# Redesigning a nanobody against an archaeal toxin

A phenylalanine on a helix, with charged residues and a methionine nearby, marks the binding site on this type II toxin-antitoxin system death-on-curing family toxin from a Candidatus Aenigmatarchaeota archaeon. All structures and binding effects here are inferred by computation, not observed.

Target: MTSHLTFENILELNRVLINQFGDGPAEIKDIGTLEFIIDKASMAKDIYREAAILLYEINTKHPFWGGNKRTAFEAAKIFLRSNNIKIKIDYDEALKFINKMASGKITYQKTLEWIKEIVVK

Starting nanobody: EVQLVESGGGQVETGGSLRLSCQASGSFSSILAMAWFRQRPGKEREFVATIRNSNGKTTYGSSVKGRFTISRDNAKSTVYLQMNSLKPEDTAVYYCYAFGEYGESWGQGTQVTVSS

Backbone model:
């Protein structure tokens, strides 16, 4: 049984990250966009695809006024860990990858590949 | 691959209605959901509506809820957006979108212009 992040989980995560890092206002920009992302993630074939959707879609569709990049990254990590998936992340490489994704240079498919690469077997 | 072709855009007065259509071709059976996005002048592309293929569940952006209705005809591989009570703020290029196991696809867009 997959443990899924809720709308409220992601909202609170954004608020916490904004308070911690000051990435702009701690406000949702479009409720419908976040609902769409969560619905898309819930239809994922497996845990890795769901994590990739959370990371990719939040980072690229911008449901929040600020902190989309950080929220996307942390949501994907929390989702994987809450489903007993161990991950190992080179933080410098992850930041470069996440920044490229936010600028539109990384596809969903490459995001999925990266998620699979960070999983500890 | 899935190709998406929009139609039904055009010009209408405030308070009027339009119906957009999006024909999907290719690997339609692998599509999990179809959606509409729009790009208003000077704005980012934004979510309008989605419909889940498995059970027909719909979700709407807050600015269109109650005025727009998304629906589908699986027999024709077509999704529709019925737009009622149109406002000048609805003026945008409307894009069809499909999401499936093998990725996502975007249509070319269709212009909707709502005059005062």
């Amino acid at each position: 049984m997959t443990s899924h992040l809720t709308f409220e989980n992601i909202l609170e995560l954004n608020r916490v990250l904004i308070n911690q890092f000051g990435d702009g206002p701690a406000e949702i920009k479009d409720i419908g966009t976040l609902e769409f992302i969560i619905d898309k993630a819930s239809m994922a074939k497996d845990i890795y695809r769901e994590a990739a959707i959370l990371l990719y879609e939040i980072n690229t569709k911008h449901p929040f006024w600020g902190g989309n990049k950080r929220t996307a990254f942390e949501a994907a990590k929390i989702f994987l860990r809450s489903n007993n998936i161990k991950i190992k992340i080179d933080y410098d490489e992850a930041l470069k990858f996440i920044n490229k994704m936010a600028s539109g240079k990384i596809t969903y498919q490459k995001t999925l590949e990266w998620i699979k690469e960070i999983v500890v077997k | 691959e899935v190709q998406l072709v929009e139609s039904g855009g055009g010009q209408v007065e405030t308070g009027g209605s339009l119906r957009l259509s999006c024909q999907a071709s290719g690997s339609f059976s692998s599509i999990l959901a179809m959606a509409w996005f729009r790009q208003r002048p000077g704005k980012e592309r934004e979510f309008v509506a989605t419909i889940r293929n498995s059970n027909g569940k719909t979700t709407y952006g807050s600015s269109v809820k109650g005025r727009f209705t998304i629906s589908r005809d699986n027999a024709k591989s077509t999704v529709y957006l019925q737009m009622n009570s149109l406002k000048p703020e609805d003026t945008a290029v409307y894009y069809c979108y499909a999401f499936g196991e093998y990725g996502e696809s975007w249509g070319q867009g269709t212009q909707v212009t709502v005059s005062s």

Numbering is sequential along each chain. Every mutation is in the nanobody, and each round is compared with the working design, the best so far.

## Round 1: threonine 50 to tyrosine

Thr50 in CDR2 rests against the target's Phe36. What does an aromatic side chain do here?

Result: The mutant far outperforms the start in silico and becomes the working design. Tyr50 keeps the Phe36 contact and also touches and hydrogen-bonds to the target's Asp39. Its ring and hydroxyl probably suit these adjacent nonpolar and charged surfaces.

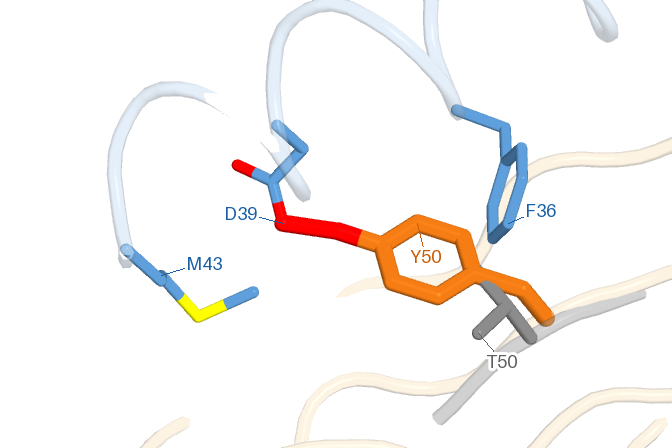
Threonine 50 (old side chain, gray) to tyrosine (new, orange), with target Phe36, Asp39 and Met43 in blue. Throughout, dashed lines are the polar contacts of just the one model drawn; some don't hold up in repeat predictions, and the text doesn't count them.

## Round 2: arginine 52 to phenylalanine

Arg52 in CDR2 forms a salt bridge with the target's Asp39 and touches its Met43. Can a ring take over?

Result: It underperforms badly in silico, with no reliable docking. Phenylalanine cannot hydrogen-bond to the aspartate, and its rigid bulk may fit poorly.

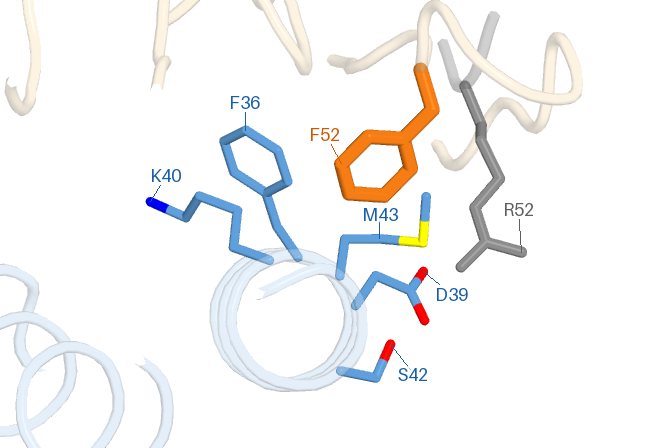
Arginine 52 to phenylalanine, near target Asp39 and Met43.

## Round 3: tyrosine 50 to glutamate, tyrosine 97 to glycine

Both tyrosines touch the target's Phe36. Tyr50 also hydrogen-bonds to its Asp39, and Tyr97 in CDR3 to its Lys40. What happens without them?

Result: The pair greatly underperforms in silico, and its placement is uncertain. Lost aromatic contact and repulsion from Asp39 could both contribute.

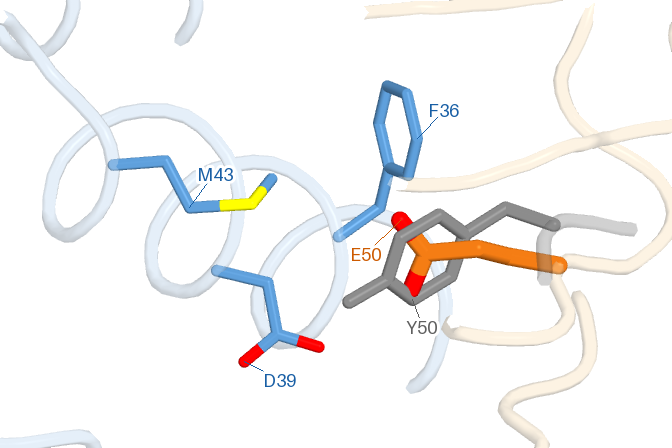
Tyrosine 50 to glutamate, near target Phe36 and Asp39.

## Round 4: lysine 57 to aspartate, phenylalanine 99 to leucine

Lys57 in CDR2 grazes the target's Asp39, while Phe99 in CDR3 lies against its Lys40 and Met43. How do a reversed charge and a smaller hydrophobe fare?

Result: In silico, they underperform by a wide margin, and no dependable complex emerges. Either like charges or the missing ring may be responsible.

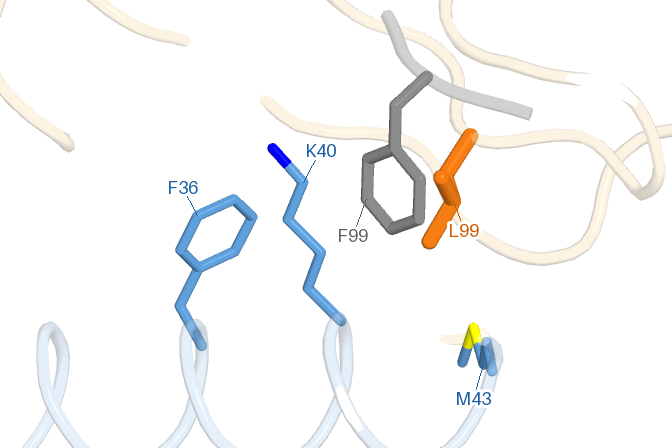
Phenylalanine 99 to leucine, near target Lys40 and Met43.

## Round 5: serine 30 to alanine, tyrosine 50 to threonine

Ser30 in CDR1 has no lasting target contact, whereas Tyr50 engages the target's Phe36 and Asp39. What follows when both shrink?

Result: This variant heavily underperforms in silico. Ala30 stays uninvolved and Thr50 reaches only Phe36. Given round 1, losing the tyrosine is the likely cause.

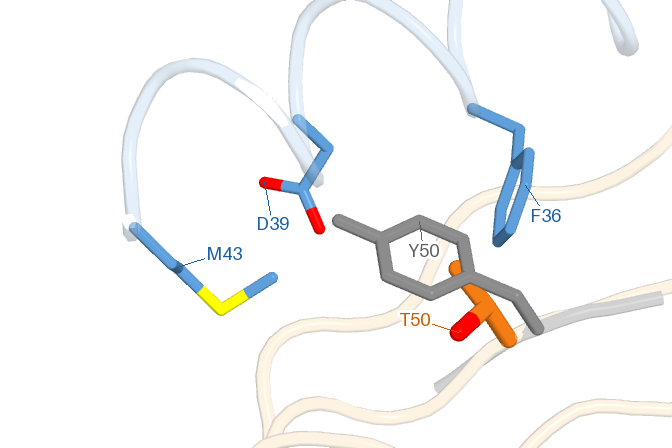
Tyrosine 50 to threonine, near target Phe36 and Asp39.

## Round 6: arginine 52 to threonine, phenylalanine 99 to tyrosine

Arg52 pairs with the target's Asp39 and touches its Met43, and Phe99 meets its Lys40 and Met43. Do hydroxyl-bearing replacements suit them?

Result: The design underperforms in silico. Tyr99 preserves the ring's contacts, but Thr52 makes no stable ones. That points toward position 52, though the added hydroxyl at 99 is never tested alone.

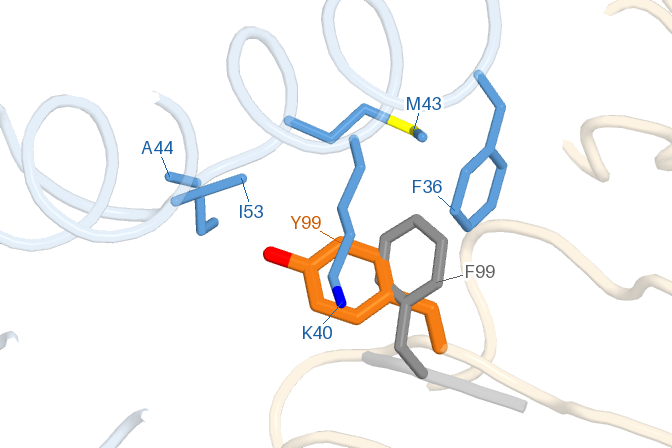
Phenylalanine 99 to tyrosine, near target Lys40 and Met43.

## Round 7: tyrosine 102 to aspartate, glycine 103 to serine

Neither CDR3 residue touches the target consistently. Does changing them matter?

Result: Together they outperform the working design in silico and are carried forward. Asp102 touches the target's loop residue Lys45 and forms a salt bridge with it, while the binder's Glu101 gains a backbone-to-backbone hydrogen bond to that lysine. Charge pairing plausibly helps, although Ser103, still without steady contact, may shape the loop.

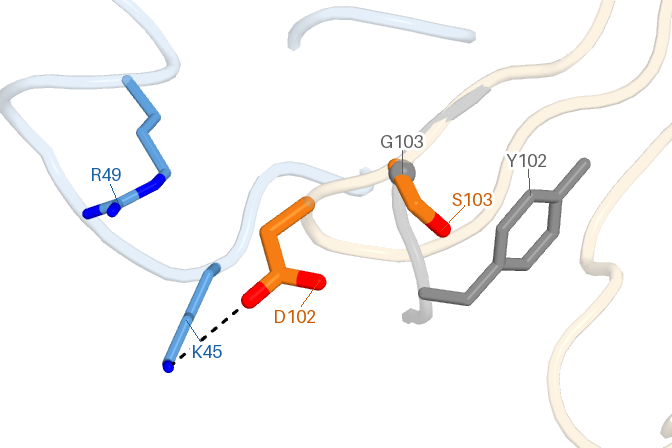
Tyrosine 102 to aspartate and glycine 103 to serine, with the old binder overlaid on the new pose beside target Lys45 and Arg49.

## Round 8: leucine 32 to tryptophan, tyrosine 97 to leucine

Leu32 in CDR1 touches the target's Met43, and Tyr97 engages its Phe36 and Lys40. Can aromatic bulk move between these positions?

Result: The swap underperforms severely in silico. Trp32 keeps Met43, but Leu97 disengages, the binder's Phe99 loses Met43, and its Glu101 loses the backbone bond. New polar links to the target's Asp30 and Arg49 apparently cannot compensate.

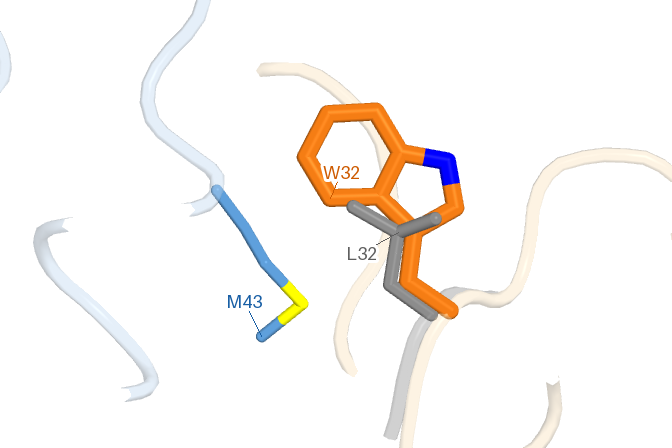
Leucine 32 to tryptophan, near target Met43.

## Round 9: alanine 35 to proline, phenylalanine 99 to proline

Ala35 in CDR1 brushes the target's Phe36, and Phe99 covers its Lys40 and Met43. What do prolines do here?

Result: They underperform sharply in silico, leaving the binding mode unresolved. Proline restricts the backbone and lacks an amide hydrogen, so distortion may compound the loss of the aromatic ring.

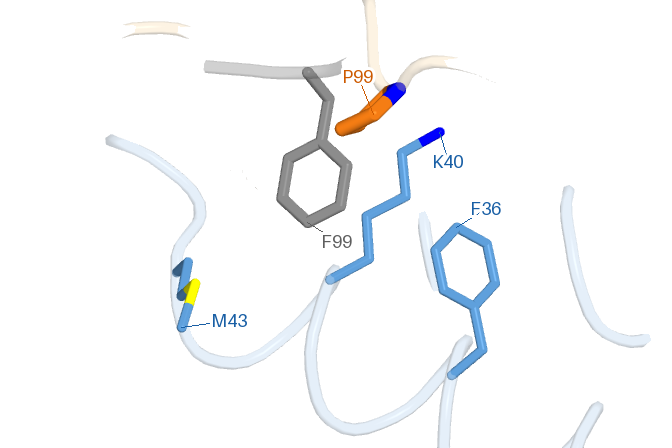
Phenylalanine 99 to proline, near target Phe36, Lys40 and Met43.

## Round 10: tyrosine 50 to threonine, phenylalanine 99 to aspartate

Tyr50 contacts the target's Phe36 and Asp39, and Phe99 its Lys40 and Met43. Can small polar residues serve instead?

Result: In silico, the mutant greatly underperforms. Asp99 forms a salt bridge with Lys40 but loses Met43, and Thr50 loses Asp39. Other salt bridges appear, including the binder's Lys57 with Asp39, but seem a poor exchange for two rings.

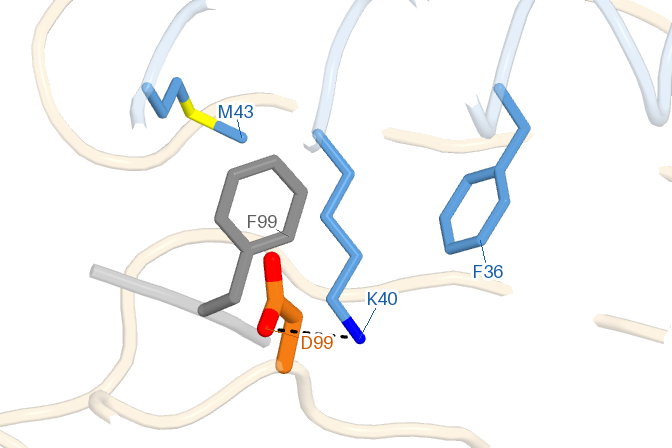
Phenylalanine 99 to aspartate, near target Lys40 and Met43.

## Round 11: tyrosine 50 to threonine, phenylalanine 99 to leucine

Tyr50 again starts against the target's Phe36 and Asp39, and Phe99 against its Lys40 and Met43. What if 99 stays hydrophobic?

Result: This combination also far underperforms in silico, without a trustworthy pose. Threonine at 50 is already unfavorable, so leucine's share is unclear.

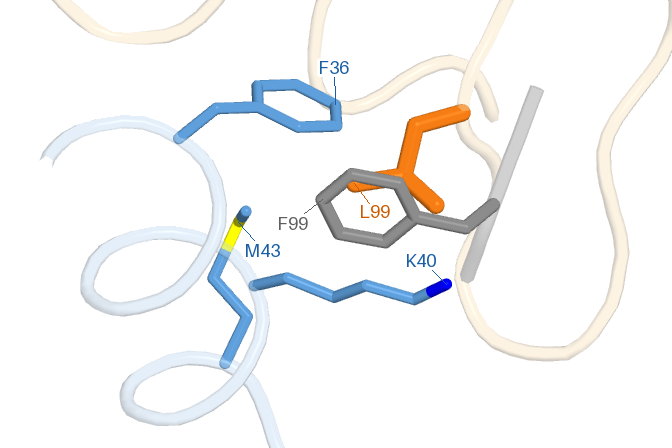
Phenylalanine 99 to leucine, beside target Phe36, Lys40 and Met43.

## Round 12: leucine 32 to valine, phenylalanine 99 to valine

Both residues touch the target's Met43, and Phe99 also meets its Lys40. How do shorter, branched side chains compare?

Result: The valines underperform markedly in silico. Val32 retains Met43, but Val99 only skims Lys40, suggesting it is too short. The binder's Glu101 also loses its backbone bond.

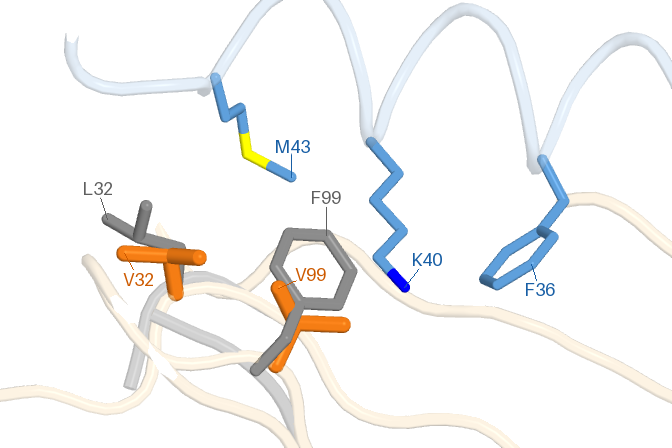
Phenylalanine 99 to valine and leucine 32 to valine, near target Lys40 and Met43.

## Round 13: leucine 32 to tyrosine, aspartate 102 to glutamine

Leu32 lies against the target's Met43, and Asp102 pairs with its Lys45. What do a ring and a neutral amide bring?

Result: In silico, the pair underperforms by a large margin. Tyr32 still touches Met43, but Gln102 disengages and the binder's Glu101 loses its bond to Lys45. Releasing that lysine probably hurts, though the bulkier Tyr32 may too.

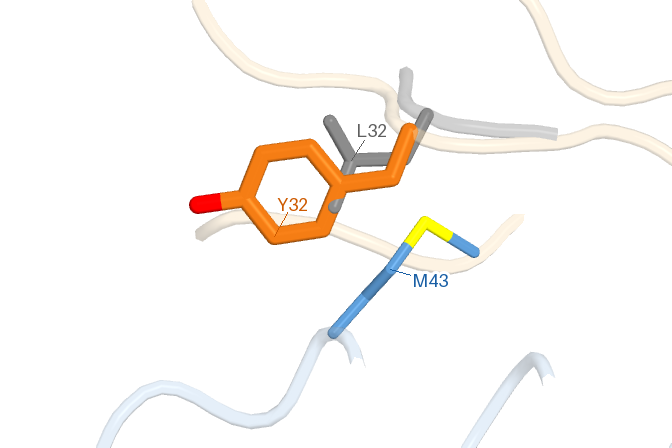
Leucine 32 to tyrosine, near target Met43.

## Round 14: glutamate 101 to aspartate, aspartate 102 to asparagine

Both acids touch the target's Lys45, with Glu101 adding a backbone hydrogen bond and Asp102 a salt bridge. Are close relatives interchangeable here?

Result: They underperform in silico. Asp101 makes only glancing contact, and neutral Asn102 touches Lys45 without a salt bridge. A looser hold on the lysine is the likely explanation.

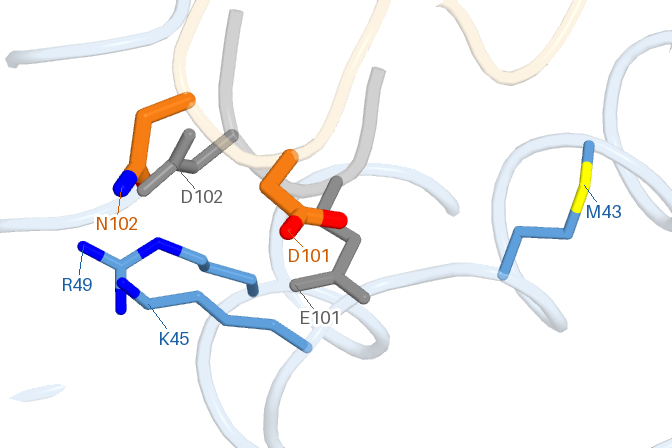
Aspartate 102 to asparagine and glutamate 101 to aspartate, near target Lys45 and Arg49.

## Round 15: phenylalanine 99 to glutamate

Phe99 sits against the target's Lys40 and Met43. Does an acid suit a spot beside a lysine?

Result: This single mutation greatly underperforms in silico. Glu99 forms a salt bridge with Lys40 and the binder's Asp102 gains one with the target's Arg49, but the Met43 contact and the binder's Glu101 backbone bond disappear. Covering the nonpolar parts of lysine and methionine appears more valuable than pairing charges.

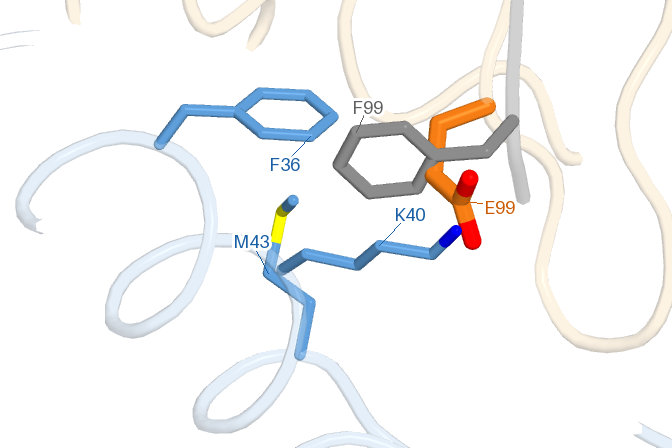
Phenylalanine 99 to glutamate, near target Lys40 and Met43.

## Round 16: alanine 33 to methionine, threonine 59 to alanine

Ala33 in CDR1 has no persistent target contact, while Thr59 in CDR2 touches the target's Gly32 and Glu35. What happens when one grows and the other shrinks?

Result: The variant outperforms the working design in silico and replaces it. Met33 reaches the target's Phe36, Asp39, Lys40 and Met43, while Ala59 keeps only Glu35. The binder's Glu101 backbone bond and Asp102's close packing with the target's Lys45 are lost, though the salt bridge survives. Flexible methionine probably fills unused space, but neither mutation is tested separately.

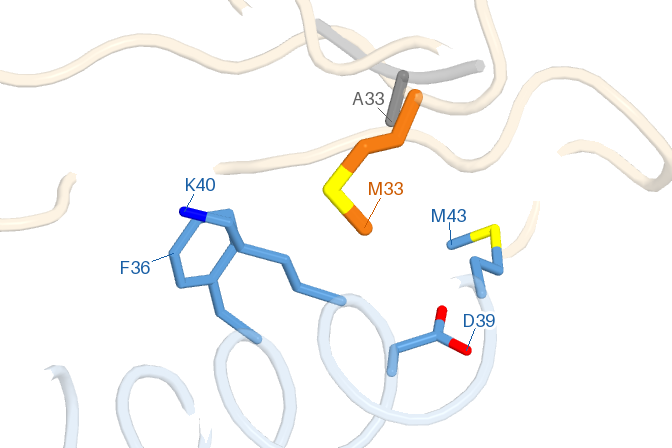
Alanine 33 to methionine, near target Phe36, Asp39, Lys40 and Met43.

## Round 17: arginine 52 to serine, tyrosine 97 to lysine

Arg52 engages the target's Asp39 and Met43, and Tyr97 its Phe36 and Lys40. Can serine and lysine stand in?

Result: The design underperforms drastically in silico and cannot be positioned with confidence. Serine may be too short for Asp39, while Lys97 trades a ring for a positive charge near Lys40.

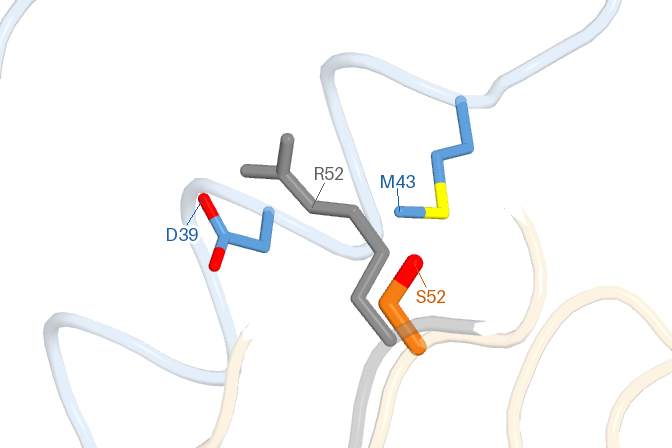
Arginine 52 to serine, near target Asp39 and Met43.

## Round 18: arginine 52 to asparagine

Arg52 has its salt bridge to the target's Asp39 and its contact with Met43. How does a neutral amide compare?

Result: It roughly matches the working design in silico, so arginine stays. Asn52 loses Met43 but hydrogen-bonds to Asp39. Beside round 2, this suggests that a polar partner for the aspartate matters more than a positive charge.

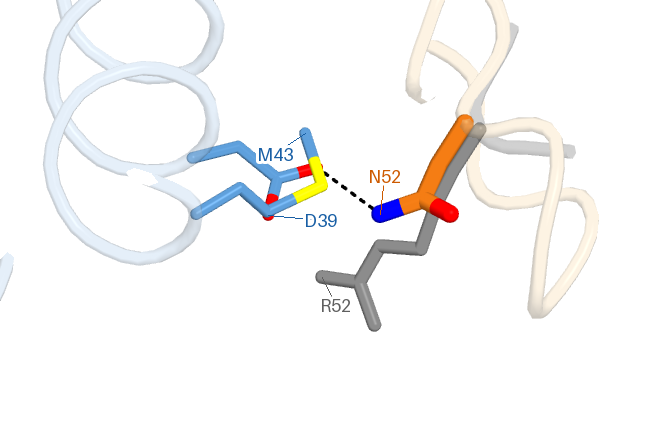
Arginine 52 to asparagine, near target Asp39 and Met43.

## Round 19: alanine 35 to methionine

Ala35 only lightly touches the target's Phe36. What does a longer side chain do?

Result: In silico, it underperforms by a wide margin. Met35 settles against Phe36, but the binder's Met33 and Tyr97 lose that ring, and its Glu104 loses a salt bridge to the target's Lys40. The methionine seems to crowd an already filled space.

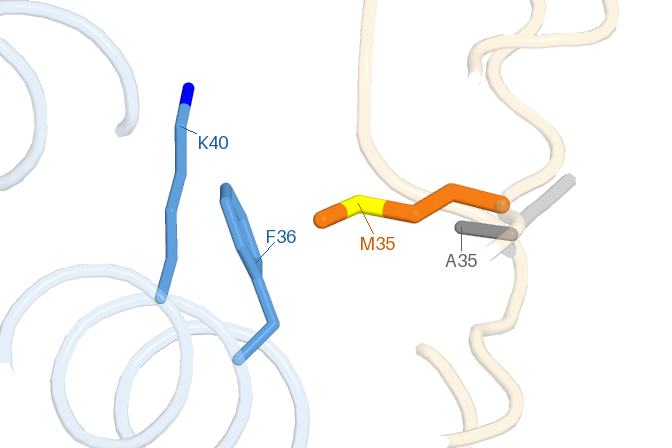
Alanine 35 to methionine, near target Phe36 and Lys40.

## The final design

The best design comes from round 16 and carries Met33, Tyr50, Ala59, Asp102 and Ser103. It far outperforms the start in silico, with a confidently predicted interface.

Final nanobody: EVQLVESGGGQVETGGSLRLSCQASGSFSSILMMAWFRQRPGKEREFVAYIRNSNGKTAYGSSVKGRFTISRDNAKSTVYLQMNSLKPEDTAVYYCYAFGEDSESWGQGTQVTVSS

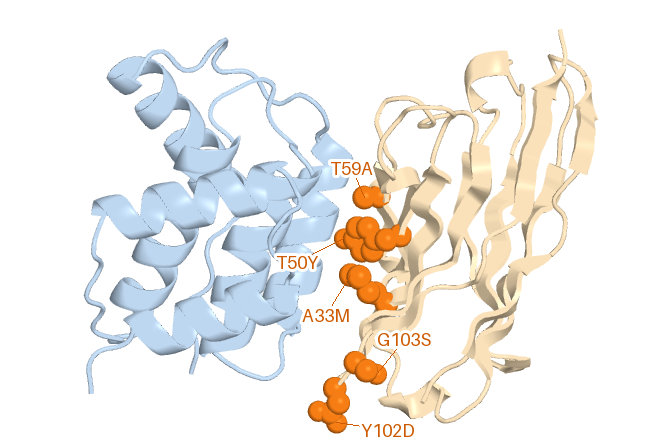
The final complex, with the target pale blue, the binder pale orange and side chains that differ from the start as orange spheres.

## What this target wants

The predictions favor surrounding the target's Phe36 with the binder's Tyr50, Tyr97, Met33 and framework Phe37 and Phe47, while keeping position 35 small. Tyrosine at 50 has the clearest support, since it also hydrogen-bonds to the target's Asp39. That aspartate prefers another hydrogen-bond donor at binder position 52, where arginine and asparagine fare alike.

Along the same helix, the target's Lys40 and Met43 favor nonpolar cover from the binder's Phe99 and Met33, with Leu32 beside Met43. Acids fit toward the edge, where the binder's Asp102 pairs with the target's Lys45 and its Glu104 with Lys40.

The predictions argue against phenylalanine at binder position 52, bulk at 35 and an acid at 99. Every variant that removes a ring at 50, 97 or 99 also underperforms, mostly in paired mutations. Judge each new contact by what it displaces.